# Fitting a helical minibinder to a DUF2118 protein

A tyrosine stands out from a strand of the DUF2118 domain-containing protein of Thermoprotei, within a hydrophobic patch bordered by arginines. A 64-residue minibinder is modelled against this surface.

Target sequence: MERELRKGFPYIAVSSRCVEDPDRYGKRYCVEDPGENPVVTAGCSSNCSDCYVEVPYEEAEQLIMGSGVIKCGFIIMWEGSDQCLLVREGVAAHNIEIEGYRVYGIVSEGESVTKGDRIAYIVTGKGEVRTVRSSFAGVVAYAAQKPESKPEKLLLIIIGGENVRRARILGTR

Starting binder: QDEEDFEEEIREVERKLRRLRKELKSGKFSSKFRYFLRRKIAEFSELLRDLKRQLERKRRKRKQ

In silico complex, binder last:
């Protein structure tokens, strides 16, 4: 593996149907998903039937996280990359909330994990370090640290790899 | 046994720190993201110190 990675900040867009006032948010993306090869295009023309809108990353948690399923489709994108991950509404998801006096997340959006893989470290109030390992296999589709929380918390959403669609964003500026 | 487990975790955190430092030195990211990387390096450096202290505690208990 030679390089590299364009590992800027992740960005998220959610289906506009899930947002009460989508005109207040950021850039839009049109998704055409005929089954095998989804197409994601920057911007939503009048002909777009499935428009997604960029929202602040931390606000997306409440929009996408259901009880055991993804309740709102979303796209994960990265600064400096035209690659994205598309996740549909209704796919099964494992929500893992990790908490401790301090929490150190070690996996990121787009990474694959297997059962037993390290996903975080926690430090207890007594200074003991504990390793958190995944109980699930899949792809990390969303990761959010909650630094203002006491105790500290990290949310990971893991979905089966068959439910993560990879696409290129066309028409970027 | 326990020492081996902590030694393995120390090596894992050291690998993570090397990757973060390499990314920071690459110069490929915005100033805002480079600041984020520096914060992550500081965080994992603190974790490494905590792991080393925990290893030392295990070594002292073994000597009893």
């Amino acid at each position: 593996m030679e390089r590299e990675l364009r590992k800027g900040f992740p960005y998220i867009a959610v289906s506009s149907r899930c947002v009460e006032d989508p005109d207040r948010y950021g850039k839009r993306y049109c998704v055409e998903d005929p089954g095998e090869n989804p197409v994601v295009t920057a911007g939503c023309s009048s002909n777009c039937s499935d428009c997604y809108v960029e929202v602040p990353y931390e606000e997306a948690e409440q929009l996408i996280m259901g009880s055991g399923v993804i309740k709102c489709g979303f796209i994960i994108m990265w600064e400096g990359s035209d690659q994205c991950l598309l996740v549909r509404e209704g796919v099964a998801a494992h929500n893992i909330e990790i908490e401790g006096y301090r929490v150190y997340g070690i996996v990121s959006e787009g990474e694959s994990v297997t059962k037993g893989d390290r996903i975080a470290y926690i430090v207890t109030g007594k200074g003991e370090v504990r390793t958190v390992r995944s109980s699930f296999a899949g792809v990390v589709a969303y990761a959010a640290q909650k630094p203002e929380s006491k105790p500290e918390k990290l949310l990971l959403i893991i979905i089966g790899g068959e439910n993560v669609r990879r696409a290129r964003i066309l028409g970027t500026r | 046994q326990d020492e081996e487990d902590f030694e393995e975790e120390i090596r894992e955190v050291e690998r993570k720190l090397r990757r973060l430092r390499k990314e920071l030195k690459s110069g490929k990211f915005s100033s805002k993201f480079r600041y984020f990387l520096r914060r992550k390096i500081a965080e994992f450096s603190e974790l490494l110190r905590d792991l080393k202290r925990q290893l030392e505690r295990k070594r002292r208990k073994r000597k009893q």

That tyrosine, target Tyr104, meets the binder's second helix. The first helix faces target Arg118 and Tyr121, while binder phenylalanines cover the target loop from Lys7 to Phe9. All structures and binding effects here are computed, and none is measured. Each design mutates the reference, meaning the best binder so far, and is compared with it.

## Design 1

E8G with F33T is predicted to be neutral. Binder Gly8 gives up a salt bridge to target Arg118. Binder Thr33 covers less of the target loop than phenylalanine does, but hydrogen-bonds to target Glu79 and the Phe9 backbone, which may compensate.

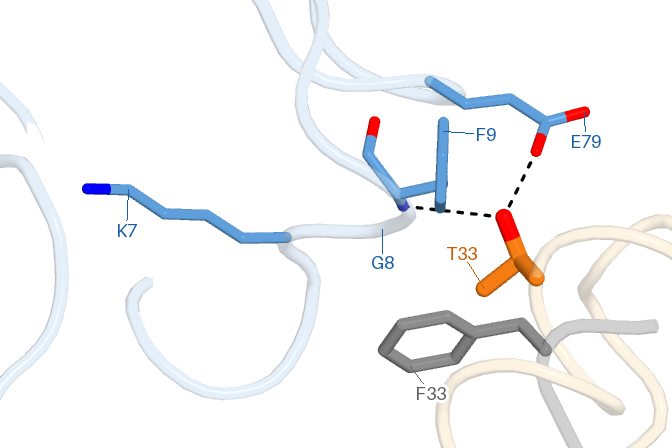
F33T, with the old side chain gray, the new one orange, and target Lys7, Gly8, Phe9 and Glu79 blue. Dashes in these pictures mark polar contacts in a single prediction; the text follows the consensus of the predictions, so the two can differ.

## Design 2

E9N and L47N together are predicted to be strongly deleterious. No reliable pose emerges. In the reference, binder Glu9 pairs with target Arg118 and Arg133, and binder Leu47 nestles among target Tyr104, Tyr121 and Val129. A polar amide probably suits that hydrophobic site poorly, though neither mutation is isolated.

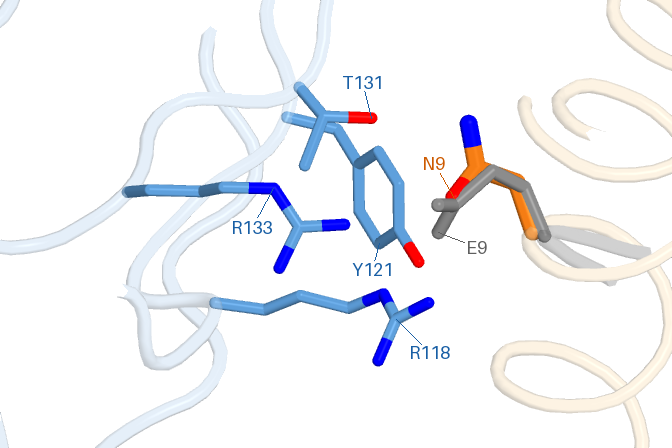
E9N, laid onto the reference pose, beside target Arg118, Tyr121 and Arg133.

## Design 3

For E9P with F36R, the prediction is neutral. Binder Pro9 loses glutamate's salt bridges yet still touches target Arg118 and Tyr121, and binder Arg36 stays against target Phe9. The pose shifts, adding contacts with target Ile106 and Val129 that may offset the losses.

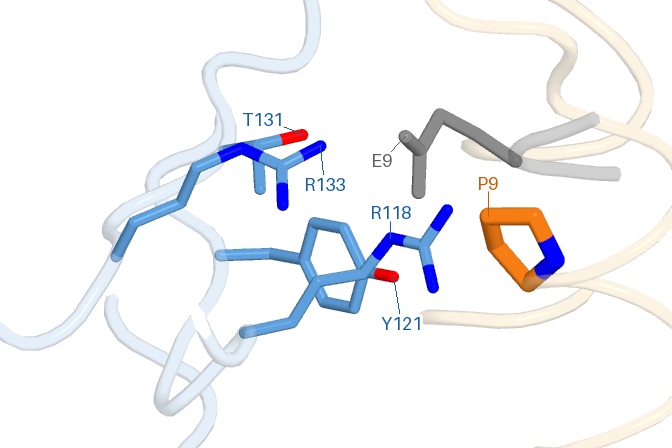
E9P beside target Arg118, Tyr121 and Arg133.

## Design 4

F29Y and F33Y are likewise predicted to be neutral. Binder Tyr29 adds contact with target Arg6, while binder Tyr33 releases target Lys7. Both rings still cover the target loop, apparently leaving room for their hydroxyls.

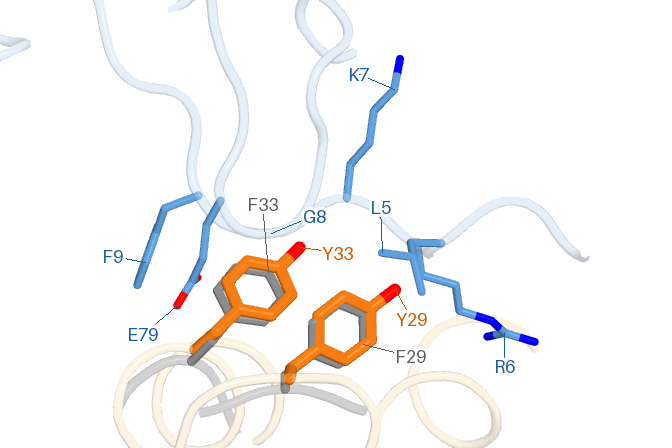
F29Y and F33Y along target Arg6 to Phe9.

## Design 5

Combining E46H with D50E has a neutral predicted effect. Both second-helix positions lose salt bridges to target Arg102. Either these add little, or new hydrogen bonds to the target backbone at Ile106 and Gly127 replace them.

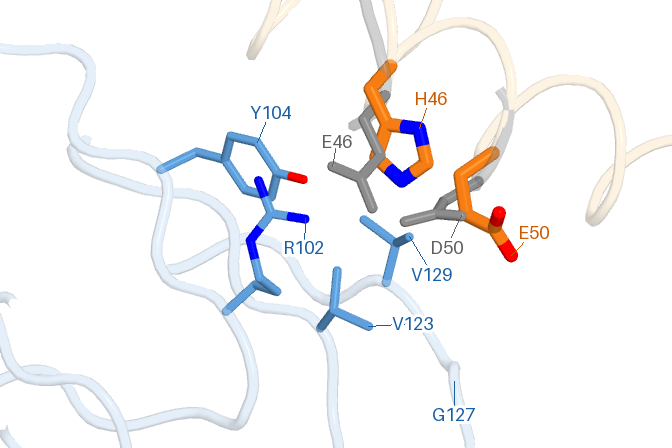
E46H and D50E near target Arg102, Tyr104 and Val129.

## Design 6

L47M with Q54M is predicted to be strongly deleterious. The binder cannot be placed with confidence, so contacts offer no direct explanation. In the reference, both second-helix residues rest on target Val129, and binder Gln54 hydrogen-bonds to its backbone. Flexible methionines may fit less snugly.

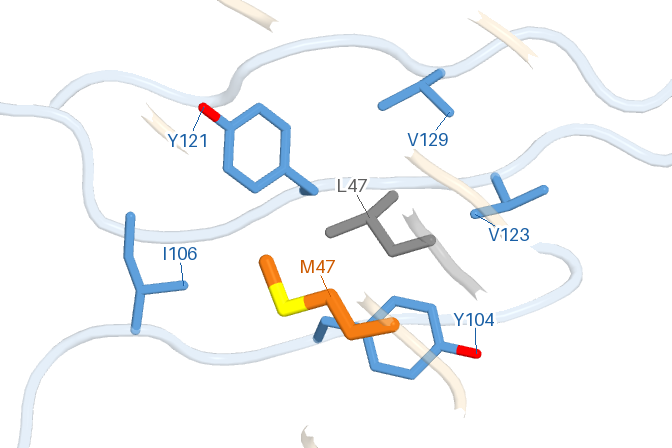
L47M near target Tyr104, Tyr121 and Val129.

## Design 7

A strongly deleterious effect is predicted for E9V with E12W. The first helix loses two acids that pair with target Arg118, and binder Trp12 lies on target Ile106 instead. The pose shifts, perhaps to accommodate the bulky indole, and binder Leu47 leaves target Val129.

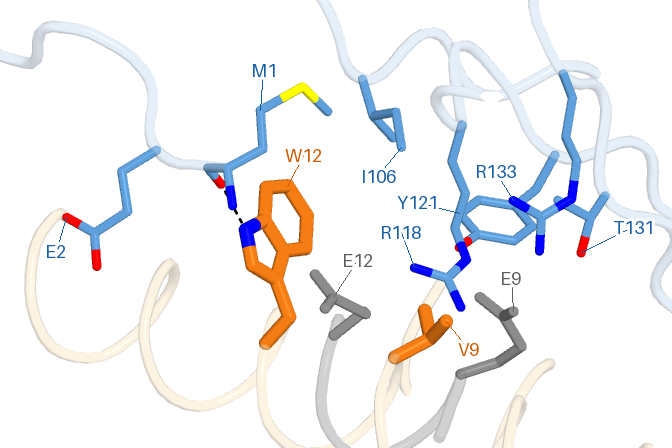
E9V and E12W near target Ile106, Arg118 and Tyr121.

## Design 8

E23Q plus F36R is predicted to be deleterious. Binder Gln23 gains hydrogen bonds to the target backbone at Leu5 and Lys7, and binder Arg36 keeps contact with target Phe9. However, binder Glu8 and Phe33 disengage from target Arg118 and Lys7, respectively. These mixed changes do not clearly explain the result.

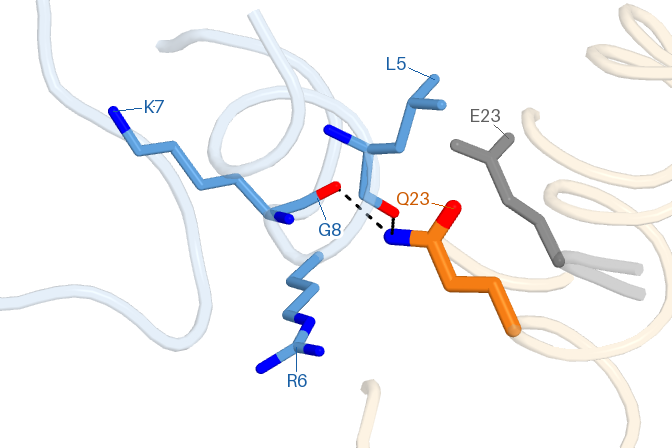
E23Q beside target Leu5 to Gly8.

## Design 9

K16D with E23Y is predicted to be highly deleterious. Binder Lys16 only brushes target Ile106, whereas aspartate pairs with target Arg3; binder Tyr23 makes little contact. The new pairing may draw the first helix out of place, since the pose shifts and binder Glu9 loses its hydrogen bond to target Tyr121.

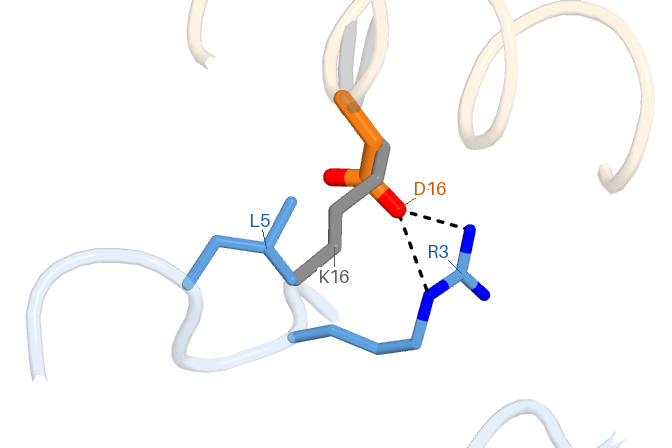
K16D near target Arg3 and Leu5, with the old binder laid onto the new pose.

## Design 10

The prediction for K28H with Q54W is deleterious. Binder loop position 28 makes no lasting contact either way. Binder Trp54 still covers target Glu128 and Val129 but loses glutamine's backbone hydrogen bond. Salt bridges from the first helix to target Arg118 and Arg133 also break, which may contribute.

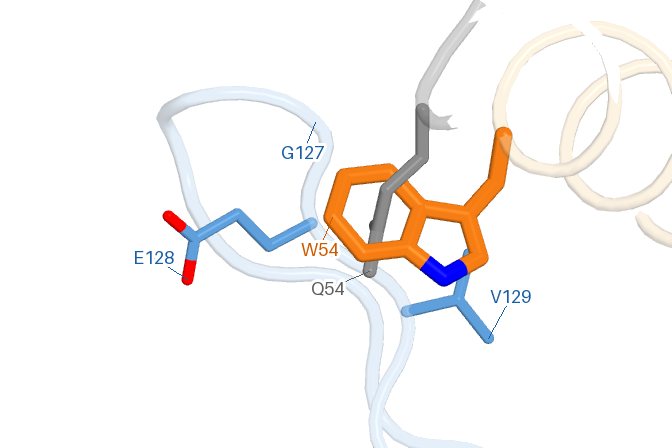
Q54W beside target Gly127, Glu128 and Val129.

## Design 11

E12I with E43R is predicted to be beneficial. Binder Arg43 stays on target Tyr104 and adds a hydrogen bond to the target's Val103 backbone and a salt bridge to its Glu152. Binder Ile12 rests on target Arg118 without the former salt bridge. Arginine's reach and positive charge plausibly explain the gain, although the pair is tested together. Both mutations enter the reference.

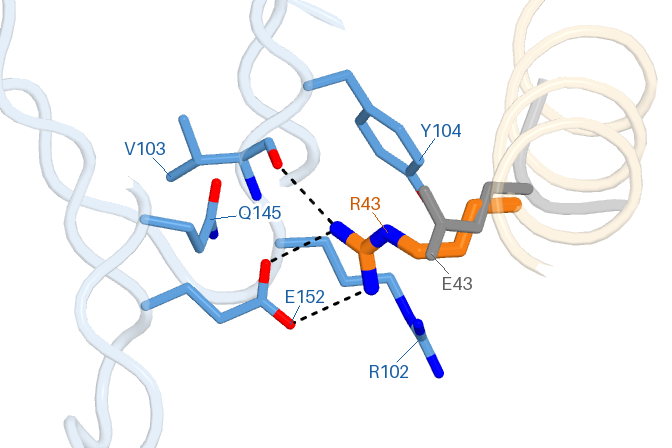
E43R among target Val103, Tyr104 and Glu152.

## Design 12

F29Y and L51P are predicted to be severely deleterious. No dependable pose results. Because binder Tyr29 is tolerated in design 4, suspicion falls on proline, which removes a leucine from target Val129 and probably disrupts the second helix.

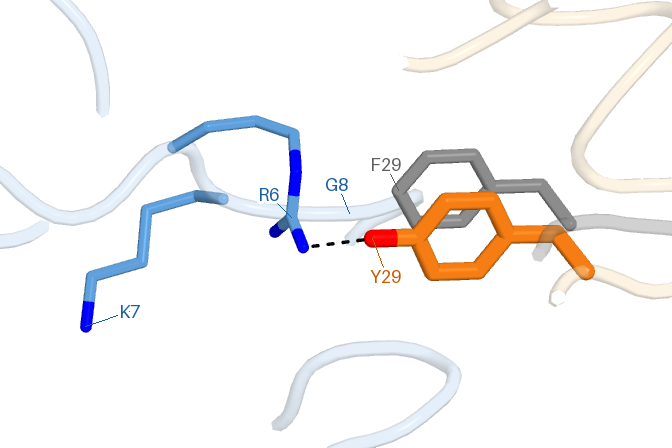
F29Y near target Arg6, Lys7 and Gly8.

## Design 13

For E9Q with F29L, the predicted effect is strongly deleterious. Binder Gln9 keeps contact with target Tyr121 and Thr131 but loses Arg118. Binder Leu29 fails to hold target Lys7 and Gly8, where a flat ring may fit better. Either loss could matter.

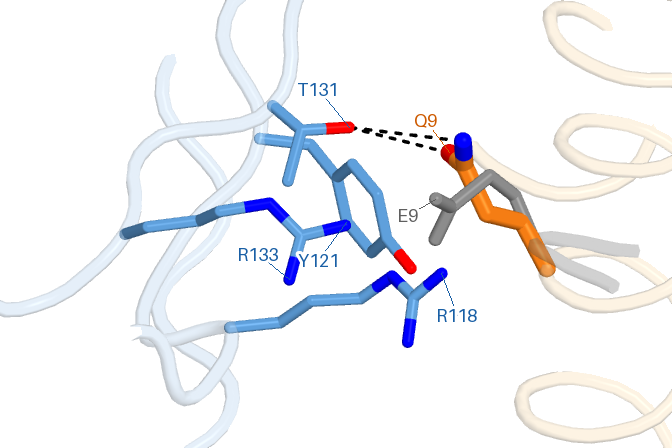
E9Q beside target Arg118, Tyr121 and Thr131.

## Design 14

S30A with F44Y is predicted to be deleterious. Binder Ala30 lacks the hydroxyl that bonds to target Glu79. Binder Tyr44 trades packing against target Tyr104 and Ile106 for a hydrogen bond to the Gly105 backbone, probably a poor exchange in a hydrophobic patch.

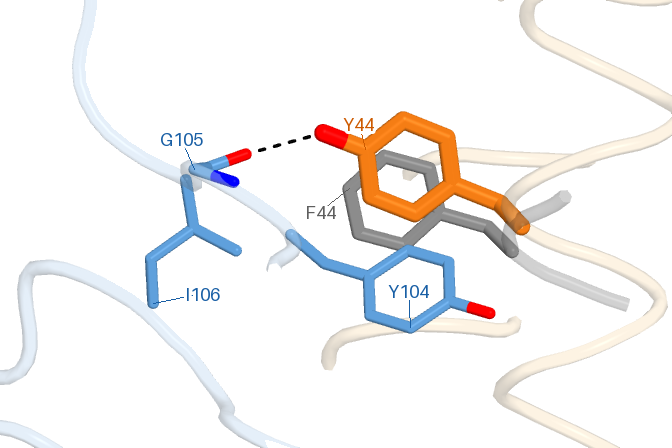
F44Y beside target Tyr104, Gly105 and Ile106.

## Design 15

Pairing F44Y with E46K is predicted to be strongly deleterious. Binder Tyr44 makes the same trade, while binder Lys46 replaces a salt bridge to target Arg102 with a like charge. Since losing that bridge is tolerated in design 5, repulsion may explain the extra cost.

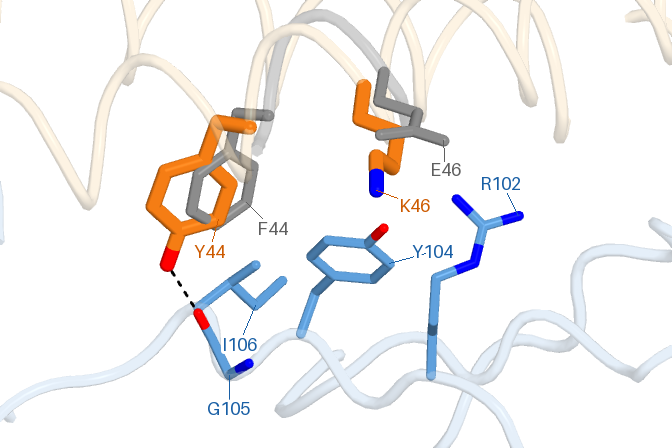
F44Y and E46K near target Arg102, Tyr104 and Gly105.

## Design 16

K16I with Q54F is predicted to be neutral. Binder Ile16 settles onto target Ile106, while binder Phe54 keeps target Glu128 but loses both packing and hydrogen bonding at Val129. The gain and losses may cancel.

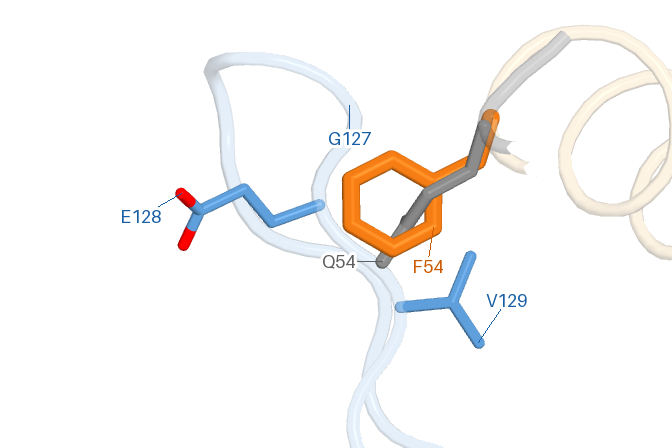
Q54F beside target Gly127, Glu128 and Val129.

## Design 17

E9N and K28L together are predicted to be beneficial. Binder Asn9 gives up a salt bridge but hydrogen-bonds to target Arg118, Tyr121 and Thr131, while binder Asp5 now pairs with target Arg118 and Arg133. Binder Leu28 makes no lasting contact but removes a positive charge near target Arg6. Either mutation may help, and both are kept. In hindsight, L47N is the likelier problem in design 2.

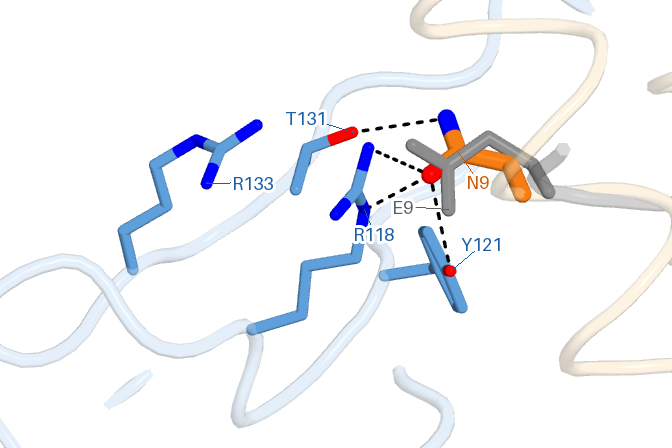
E9N among target Arg118, Tyr121, Thr131 and Arg133.

## What the target wants

Design 17 is the best overall. It carries E9N, E12I, K28L and E43R, and is predicted to be a large improvement on the start.

Final binder: QDEEDFEENIRIVERKLRRLRKELKSGLFSSKFRYFLRRKIARFSELLRDLKRQLERKRRKRKQ

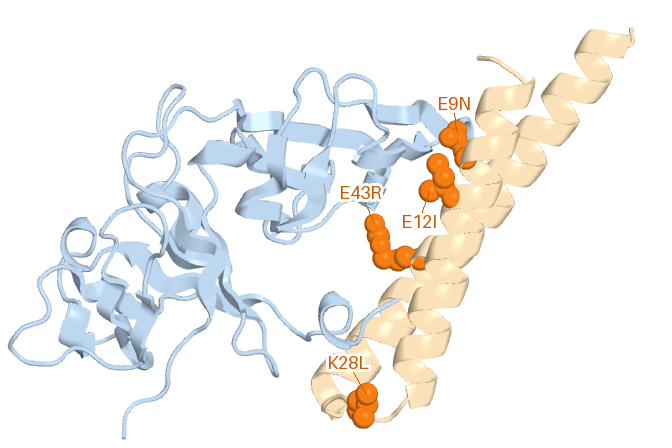
The final complex, with the target pale blue, the binder pale orange and the mutated side chains as orange spheres.

The predictions favor a hydrophobic core of binder Phe44, Leu47 and Leu51 across target Tyr104, Ile106, Tyr121 and Val129, with an aromatic ring at binder position 29 against the target loop. Around it they favor complementary polar groups: binder Arg43 toward target Glu152, and binder Asp5 and Asn9 toward the target's Arg118 region. Binder Ile12 and an uncharged position 28 accompany the gains, while positions 33 and 54 tolerate some variation.

Because the mutations come in pairs, individual preferences remain inferences. On the binder, the predictions argue against replacing Leu47, adding a hydroxyl at 44, placing proline at 51 or a positive charge at 46, and making first-helix changes such as Trp12 or Asp16.